Researcher: The target is a RelE/ParE family toxin of a type II toxin-antitoxin system, from an unclassified Sphingopyxis.

Its sequence: MKRVIWTEAAINDLHAIERYLVETYSPVFARQIIASLIEAAHWLLDHPHGGSPLQIEGWRKWRPRKSRHILIYRTANDGIEVLRVRQERNDWRPVPQD

The starting minibinder: QYAPFSSKYIDILEKGKKAADEKIKDPKDRALAEKIFSLAIGAAKNPDKRKEHLKALGELAVNNDMSEEVQDVFQMVLDIIDEGLQ

A model of the two together, with the target as the first chain:
């Protein structure tokens, strides 16, 4: 039986993302983004190696299609475990950050 | 919160709006891209109306099916806004 496990850290990451999106944009938009991240994690149940491997053995990262966020996860015998959810910006920046 | 964004972000948004208007061929996509940029520029220039503009921007994503091209514009614009709010 396959399932998605969310660590406490990953849950806190989702809460922080939702809070920012609610405060900055709108509650409906925030809900849509959070739902898409949860859906992406469930997609990984059928595609556990869809993400790219990380330096830590067993850890992988996955950027869902059209997402500004990535899932950091690892595979397990009975599913996947999402370890973190991070915002990962695109390479559009023509101006250096300070 | 009561100041406009740094001019570099406004310049990037203005140039992006012009580029999208010139390069996006589908009229529906072009109109959506124009709306996305206009709301972002309005938010960047007008701190007193920033929340109103950003709420409308988020509602565009909810209320419209976005093509690949429009999604790329939307993602870029949100990245610029997020950085400008720092």
């Amino acid at each position: 039986m396959k399932r998605v496990i969310w660590t406490e850290a990953a849950i806190n990451d989702l809460h922080a993302i939702e809070r920012y999106l609610v405060e900055t944009y709108s509650p409906v938009f925030a809900r849509q983004i959070i739902a898409s991240l949860i859906e992406a994690a469930h997609w990984l149940l059928d595609h556990p190696h869809g993400g790219s491997p990380l330096q830590i053995e067993g850890w992988r990262k996955w950027r869902p299609r059209k997402s500004r966020h990535i899932l950091i996860y690892r595979t397990a015998n009975d599913g996947i475990e999402v370890l973190r959810v991070r915002q990962e910006r695109n390479d559009w920046r023509p101006v250096p950050q300070d | 919160q009561y100041a406009p964004f740094s001019s570099k972000y406004i310049d990037i948004l203005e140039k992006g709006k012009k580029a999208a208007d010139e390069k996006i061929k589908d009229p529906k996509d072009r109109a959506l891209a124009e709306k996305i940029f206009s709301l972002a520029i309005g938010a960047a220039k007008n701190p007193d109306k920033r929340k109103e503009h950003l709420k409308a921007l988020g509602e565009l994503a909810v209320n419209n099916d976005m093509s690949e091209e429009v999604q790329d514009v939307f993602q870029m614009v949100l990245d610029i806004i997020d950085e400008g709010l720092q």

Modeller: All structures and effects on binding here are computed predictions, not measurements.

Researcher: Gly58, in the binder's third helix, only grazes the target's Ser26 and Phe29. Is Gly58→Tyr predicted to make the binder stick better?

Modeller: No, predicted binding gets worse, and the variant has no reliable placement on the target. A large aromatic ring probably needs more room than this spot offers.

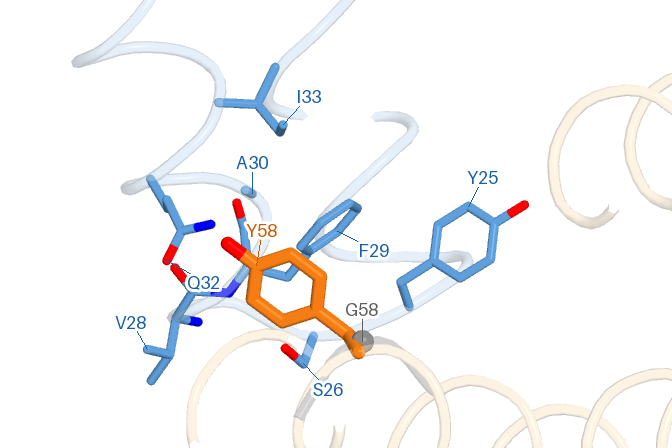
Gly58→Tyr laid onto the earlier pose near Tyr25, Ser26 and Phe29, with the old residue gray, the new one orange and the target blue. Dashes in these pictures mark polar contacts in a single prediction; only those that persist from model to model count as bonds in the text.

Researcher: Asp79, in the binder's fourth helix, forms a salt bridge with the target's Arg68 and a hydrogen bond to its Asn90 backbone. Is Asp79→Ser bad news for predicted binding?

Modeller: It is neither good nor bad. Serine gives up those bonds and rests against the target's Trp92, while the binder's Gln75 loses touch with Arg68. The new packing may offset the losses. Asp79 stays.

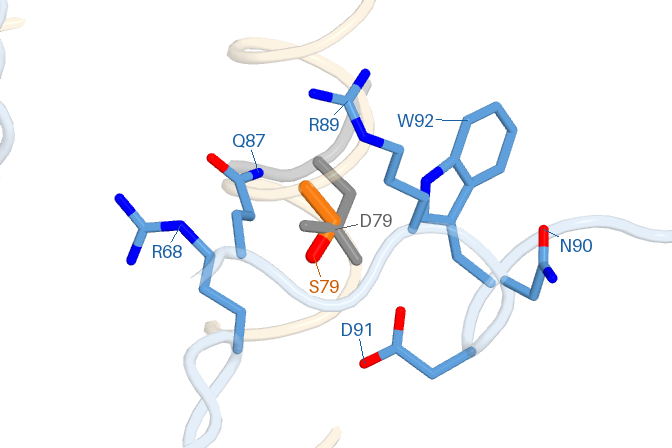
Asp79→Ser with the target's Arg68, Asn90 and Trp92.

Researcher: Next door, Ile80 lies against the target's Trp92. Does Ile80→Val gain or lose predicted affinity?

Modeller: Neither; it is about unchanged. The shorter valine makes no lasting contact with the target, suggesting that this touch on Trp92 contributes little. Ile80 stays.

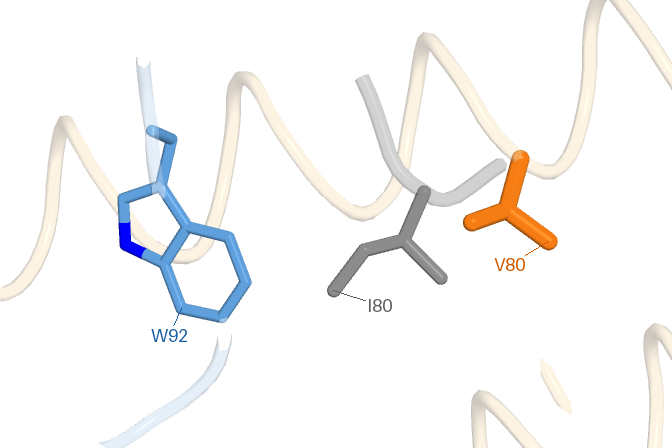
Ile80→Val with the target's Trp92.

Researcher: Leu78, also in the fourth helix, nestles against the target's Tyr25, Phe29 and Arg68. Does Leu78→His improve modelled binding?

Modeller: No, it weakens it, and the docking becomes uncertain. A polar, flat imidazole is probably a poor replacement for a flexible hydrocarbon beside those aromatic rings.

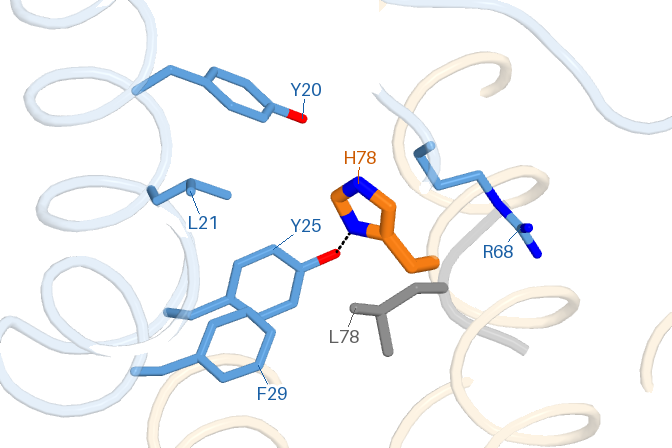
Leu78→His with the target's Tyr25, Phe29 and Arg68.

Researcher: Is Leu78→Ile, against the same residues, bad news for predicted binding?

Modeller: Yes, it is, and again no dependable pose emerges. Isoleucine is just as large and hydrophobic as leucine but branches closer to the backbone. Taken with histidine, this suggests that the site needs leucine's shape as well as its greasiness.

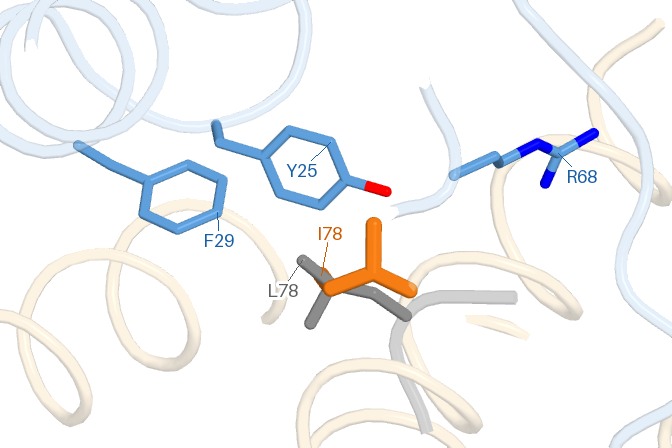
Leu78→Ile with the target's Tyr25, Phe29 and Arg68.

Researcher: Lys55, in the third helix, just brushes the target's Tyr25 and Ser26. Does Lys55→Asp gain or lose affinity in the prediction?

Modeller: It loses predicted affinity, and its position on the target is unclear. Such faint contacts don't explain that. Charge reversal near the target's Glu23, or aspartate's poor fit in helices, might contribute.

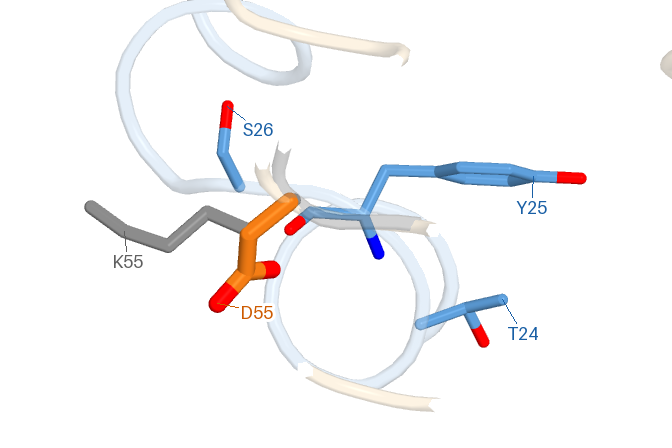
Lys55→Asp laid onto the earlier pose by the target's Thr24, Tyr25 and Ser26.

Researcher: Glu68, in the fourth helix, lies along the target's Lys66 and forms a salt bridge with it. Is Glu68→Gln expected to bind better?

Modeller: No, predicted binding stays roughly where it was. Glutamine keeps the length and drops the charge, so that salt bridge may be dispensable, though the pose is too uncertain to be sure. The substitution is not kept.

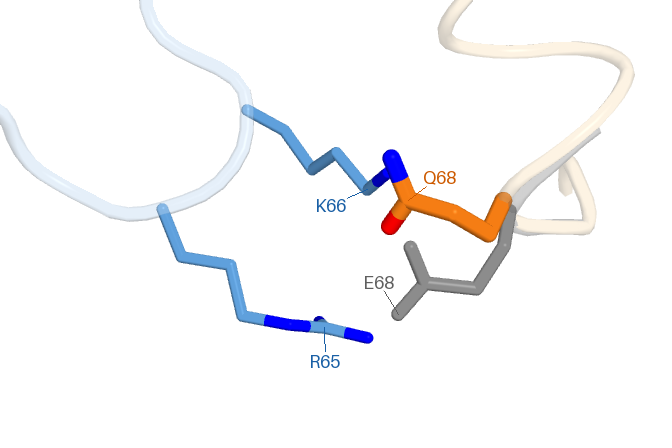
Glu68→Gln laid onto the earlier pose by the target's Arg65 and Lys66.

Researcher: Near the far end of that helix, Glu83 pairs with the target's Arg93. Is Glu83→Val bad news for modelled binding?

Modeller: Yes, it is, and the complex cannot be placed with confidence. Valine has no way to form a salt bridge, and a small hydrophobic group probably suits this arginine-bearing loop poorly.

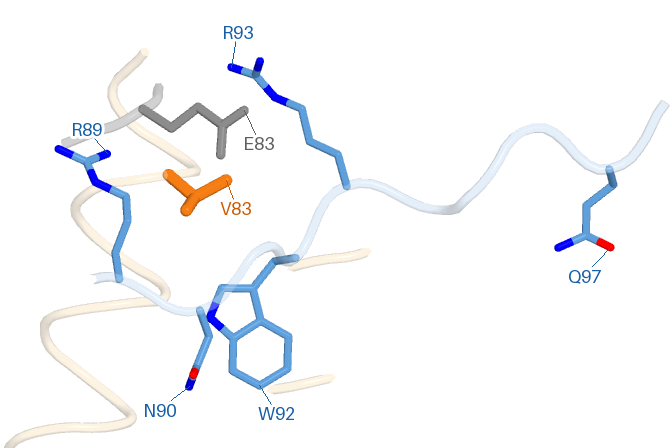
Glu83→Val with the target's Arg89, Trp92 and Arg93.

Researcher: The binder's Gln71 leans on the target's Lys66. Does Gln71→Asp gain or lose predicted affinity?

Modeller: It loses some, with no trustworthy pose. An acid beside a lysine looks attractive, but glutamine's longer side chain may supply packing that aspartate cannot reach.

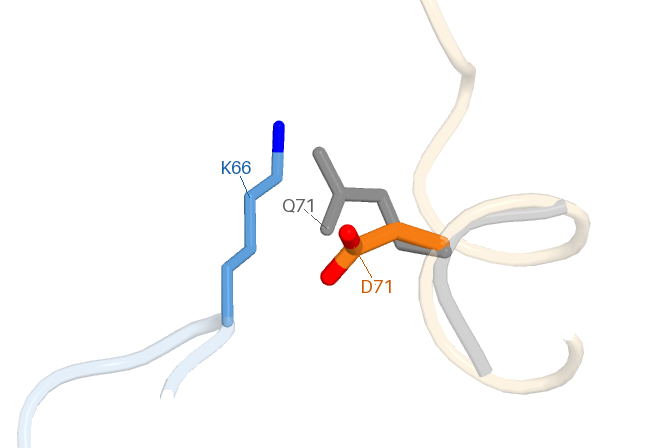
Gln71→Asp with the target's Lys66.

Researcher: The binder's Asp82 sits against the target's Tyr20, hydrogen bonds to Tyr20, Tyr25 and Gln87, and forms a salt bridge with Arg68. Does Asp82→Asn make it stick better in the prediction?

Modeller: No, predicted binding worsens and the arrangement becomes doubtful. Asparagine has nearly the same shape, but removes the charge and turns an accepting oxygen into a donor group. This network probably depends on a true carboxylate.

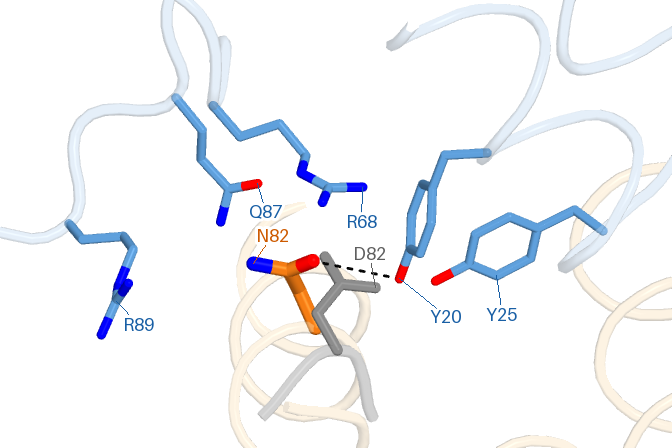
Asp82→Asn with the target's Tyr20, Tyr25, Arg68 and Gln87.

Researcher: Back to the binder's Asp79, bonded to Arg68 and the Asn90 backbone. Is Asp79→Val bad news for predicted binding?

Modeller: Yes, it is, and no clear binding mode remains. Serine is tolerated here, so losing the charge is unlikely to be the whole reason. More likely, a branched, nonpolar side chain fits badly in these polar surroundings.

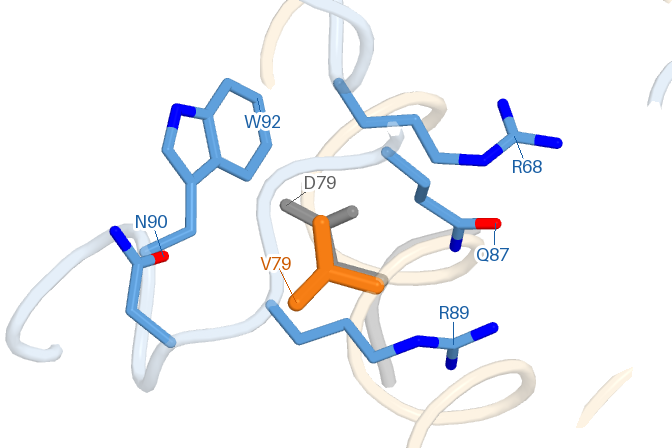
Asp79→Val with the target's Arg68, Asn90 and Trp92.

Researcher: Ile81, in the fourth helix, rests on the target's Tyr25. Does Ile81→Asp gain or lose computed affinity?

Modeller: It loses computed affinity, and the placement is unreliable. A short, charged group presumably cannot replace the hydrophobic cover that isoleucine gives the tyrosine ring.

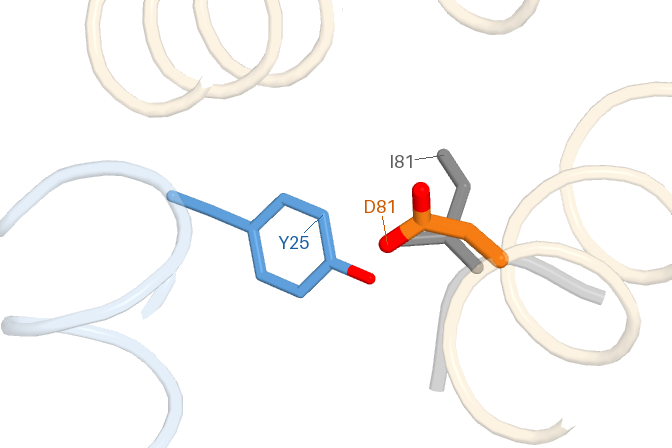
Ile81→Asp laid onto the earlier pose by the target's Tyr25.

Researcher: Return to the binder's Glu83 and its salt bridge with Arg93. Does Glu83→Gln improve predicted binding?

Modeller: No, it makes it worse, again without a settled pose. Glutamine preserves length and polarity, yet falls short as valine does, which points to the negative charge as the useful feature. The starting sequence is still the best design so far.

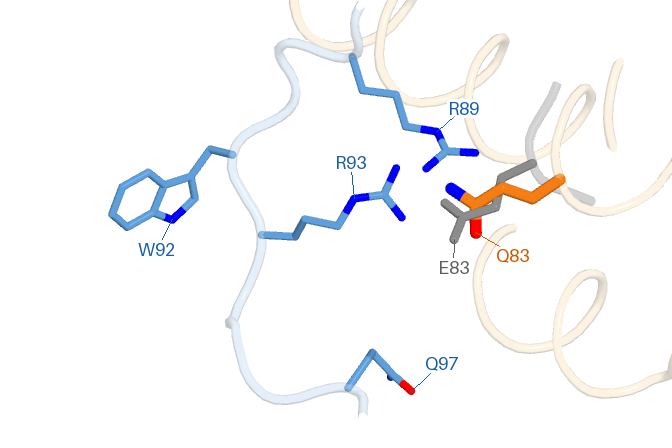
Glu83→Gln with the target's Arg89, Trp92 and Arg93.

Researcher: The binder's Glu68 still packs and pairs with Lys66. Is Glu68→Asp bad news for modelled binding?

Modeller: No, it's good news, and this becomes the best design so far. Aspartate stays against the target's Lys66 but forms its salt bridge with Arg65. Since glutamine makes little difference, the gain probably comes from where the shorter side chain places the charge.

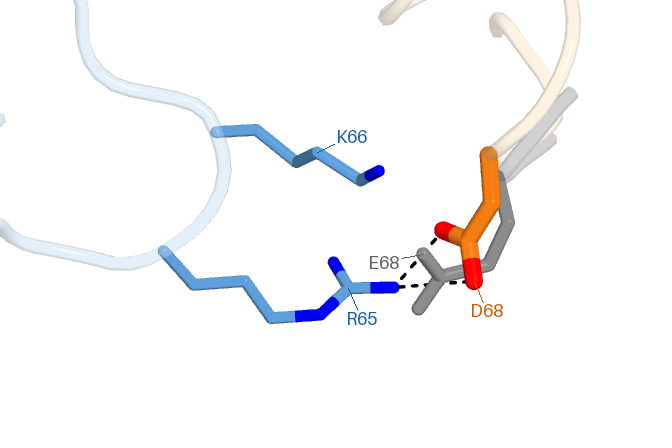
Glu68→Asp with the target's Arg65 and Lys66.

Researcher: Ile12, in the binder's first helix, has no consistent contact with the target. With Asp68 in place, does Ile12→Lys gain or lose predicted affinity?

Modeller: It gains predicted affinity and is carried forward. Lysine reaches the target's Trp92. Its long chain can lie along an indole ring, and its charge can interact favorably with one, which may explain the gain.

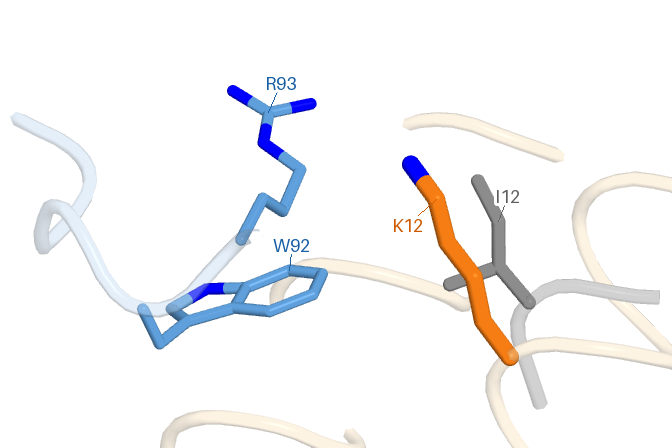
Ile12→Lys with the target's Trp92 and Arg93.

Researcher: In that design, the binder's Gly58 lightly skims the target's Tyr25, Ser26 and Phe29. Is Gly58→Ser predicted to stick better?

Modeller: Yes, predicted binding improves greatly, making this the best design so far. Serine fits against Tyr25 and Phe29 and hydrogen bonds to Ser26. It seems to fill a gap too small for tyrosine while giving a polar neighbor a partner.

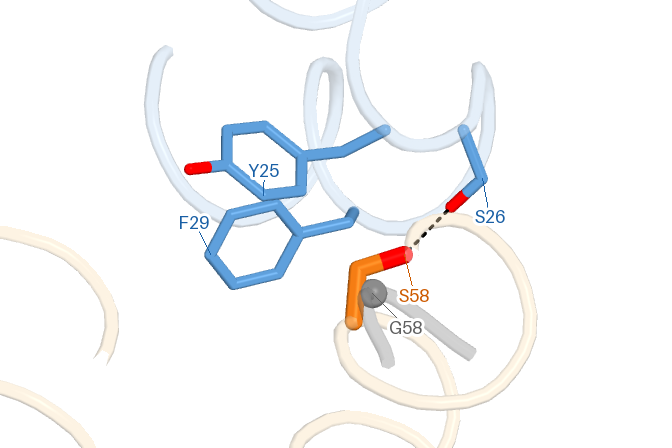
Gly58→Ser with the target's Tyr25, Ser26 and Phe29.

Researcher: The binder's Gln75 now hydrogen bonds to the backbone of the target's Lys66 and touches Arg68 and Trp92. Is Gln75→Leu bad news for predicted binding?

Modeller: Neither good nor bad. Leucine loses the hydrogen bond and the Trp92 contact, and lies against Lys66 and Arg68. Packing along their hydrocarbon stems may roughly compensate. The substitution is not kept.

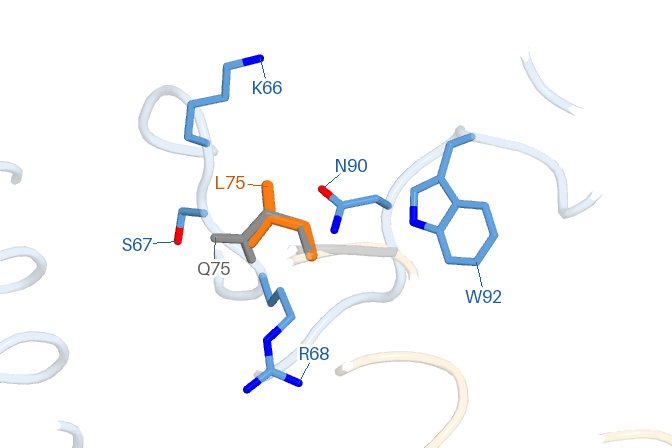
Gln75→Leu with the target's Lys66, Arg68 and Trp92.

Researcher: Gln75 therefore keeps those contacts, while the binder's Ala61, in the third helix, touches Phe29, and Met76, in the fourth, touches Trp92. Does Ala61→Tyr + Gln75→Asn + Met76→Ser gain or lose predicted affinity?

Modeller: It gains predicted affinity, and all three are kept. Tyr61 covers the target's Phe29 and extends to Ile33. Asn75 retains the Lys66 backbone bond and the Arg68 contact, and Ser76 still meets Trp92. Elsewhere, the binder's Ala19 gains contact with Pro94, Val62 with Gln32, and Val73 with Trp92. Broader packing may be the reason, but no single substitution can be credited.

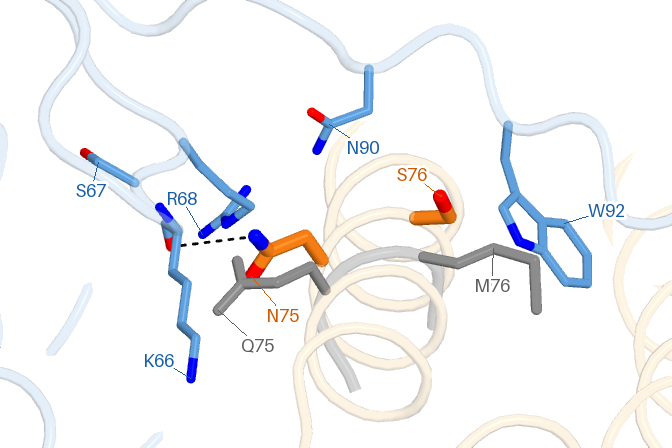
Gln75→Asn + Met76→Ser with the target's Lys66, Arg68 and Trp92.

Researcher: Which design is best overall?

Modeller: That one, carrying Ile12→Lys + Gly58→Ser + Ala61→Tyr + Glu68→Asp + Gln75→Asn + Met76→Ser. It is predicted to bind far better than the start, with a confidently modelled interface.

Its sequence: QYAPFSSKYIDKLEKGKKAADEKIKDPKDRALAEKIFSLAIGAAKNPDKRKEHLKALSELYVNNDMSDEVQDVFNSVLDIIDEGLQ

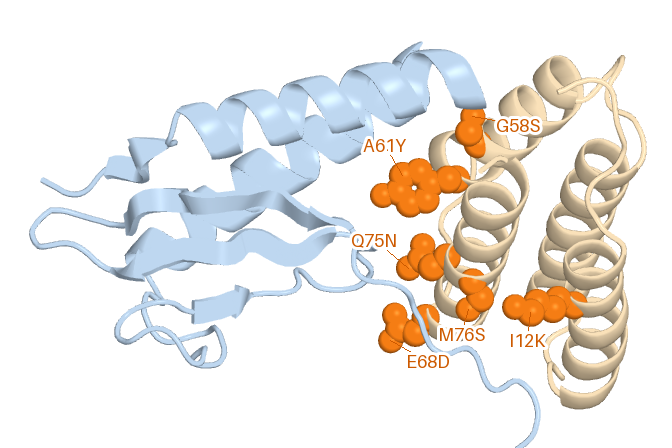
The final complex, with the target pale blue, the binder pale orange and side chains that differ from the start as orange spheres.

Researcher: What does this target want from a binder?

Modeller: The predictions favor close hydrophobic packing on the target's Tyr25 and Phe29, mainly from the binder's third and fourth helices. That means leucine at binder position 78 and a nonpolar residue at 81, supported by Leu54, Val62 and Phe74. Position 58 does best with a small serine that bonds to the target's Ser26. Tyrosine fits at 61, though its own contribution is unknown.

They also favor well-placed acids on the binder: Asp82 in the network of Tyr20, Tyr25, Arg68 and Gln87, Asp68 facing Arg65, and Glu83 facing the loop arginines, where its partner shifts from Arg93 to Arg89 in the final model. Positions 75, 79 and 80 allow some variation. The target's Trp92 ends up against the binder's Phe37, Val73 and Ser76; the Lys12 contact does not persist, so that residue's role is uncertain.

The predictions argue against a bulky ring at binder position 58, histidine or isoleucine at 78, valine at 79, and removing the charge at 82 or 83. They also disfavor aspartate at 55, 71 or 81, so an acid appears useful only where its reach and surroundings suit it.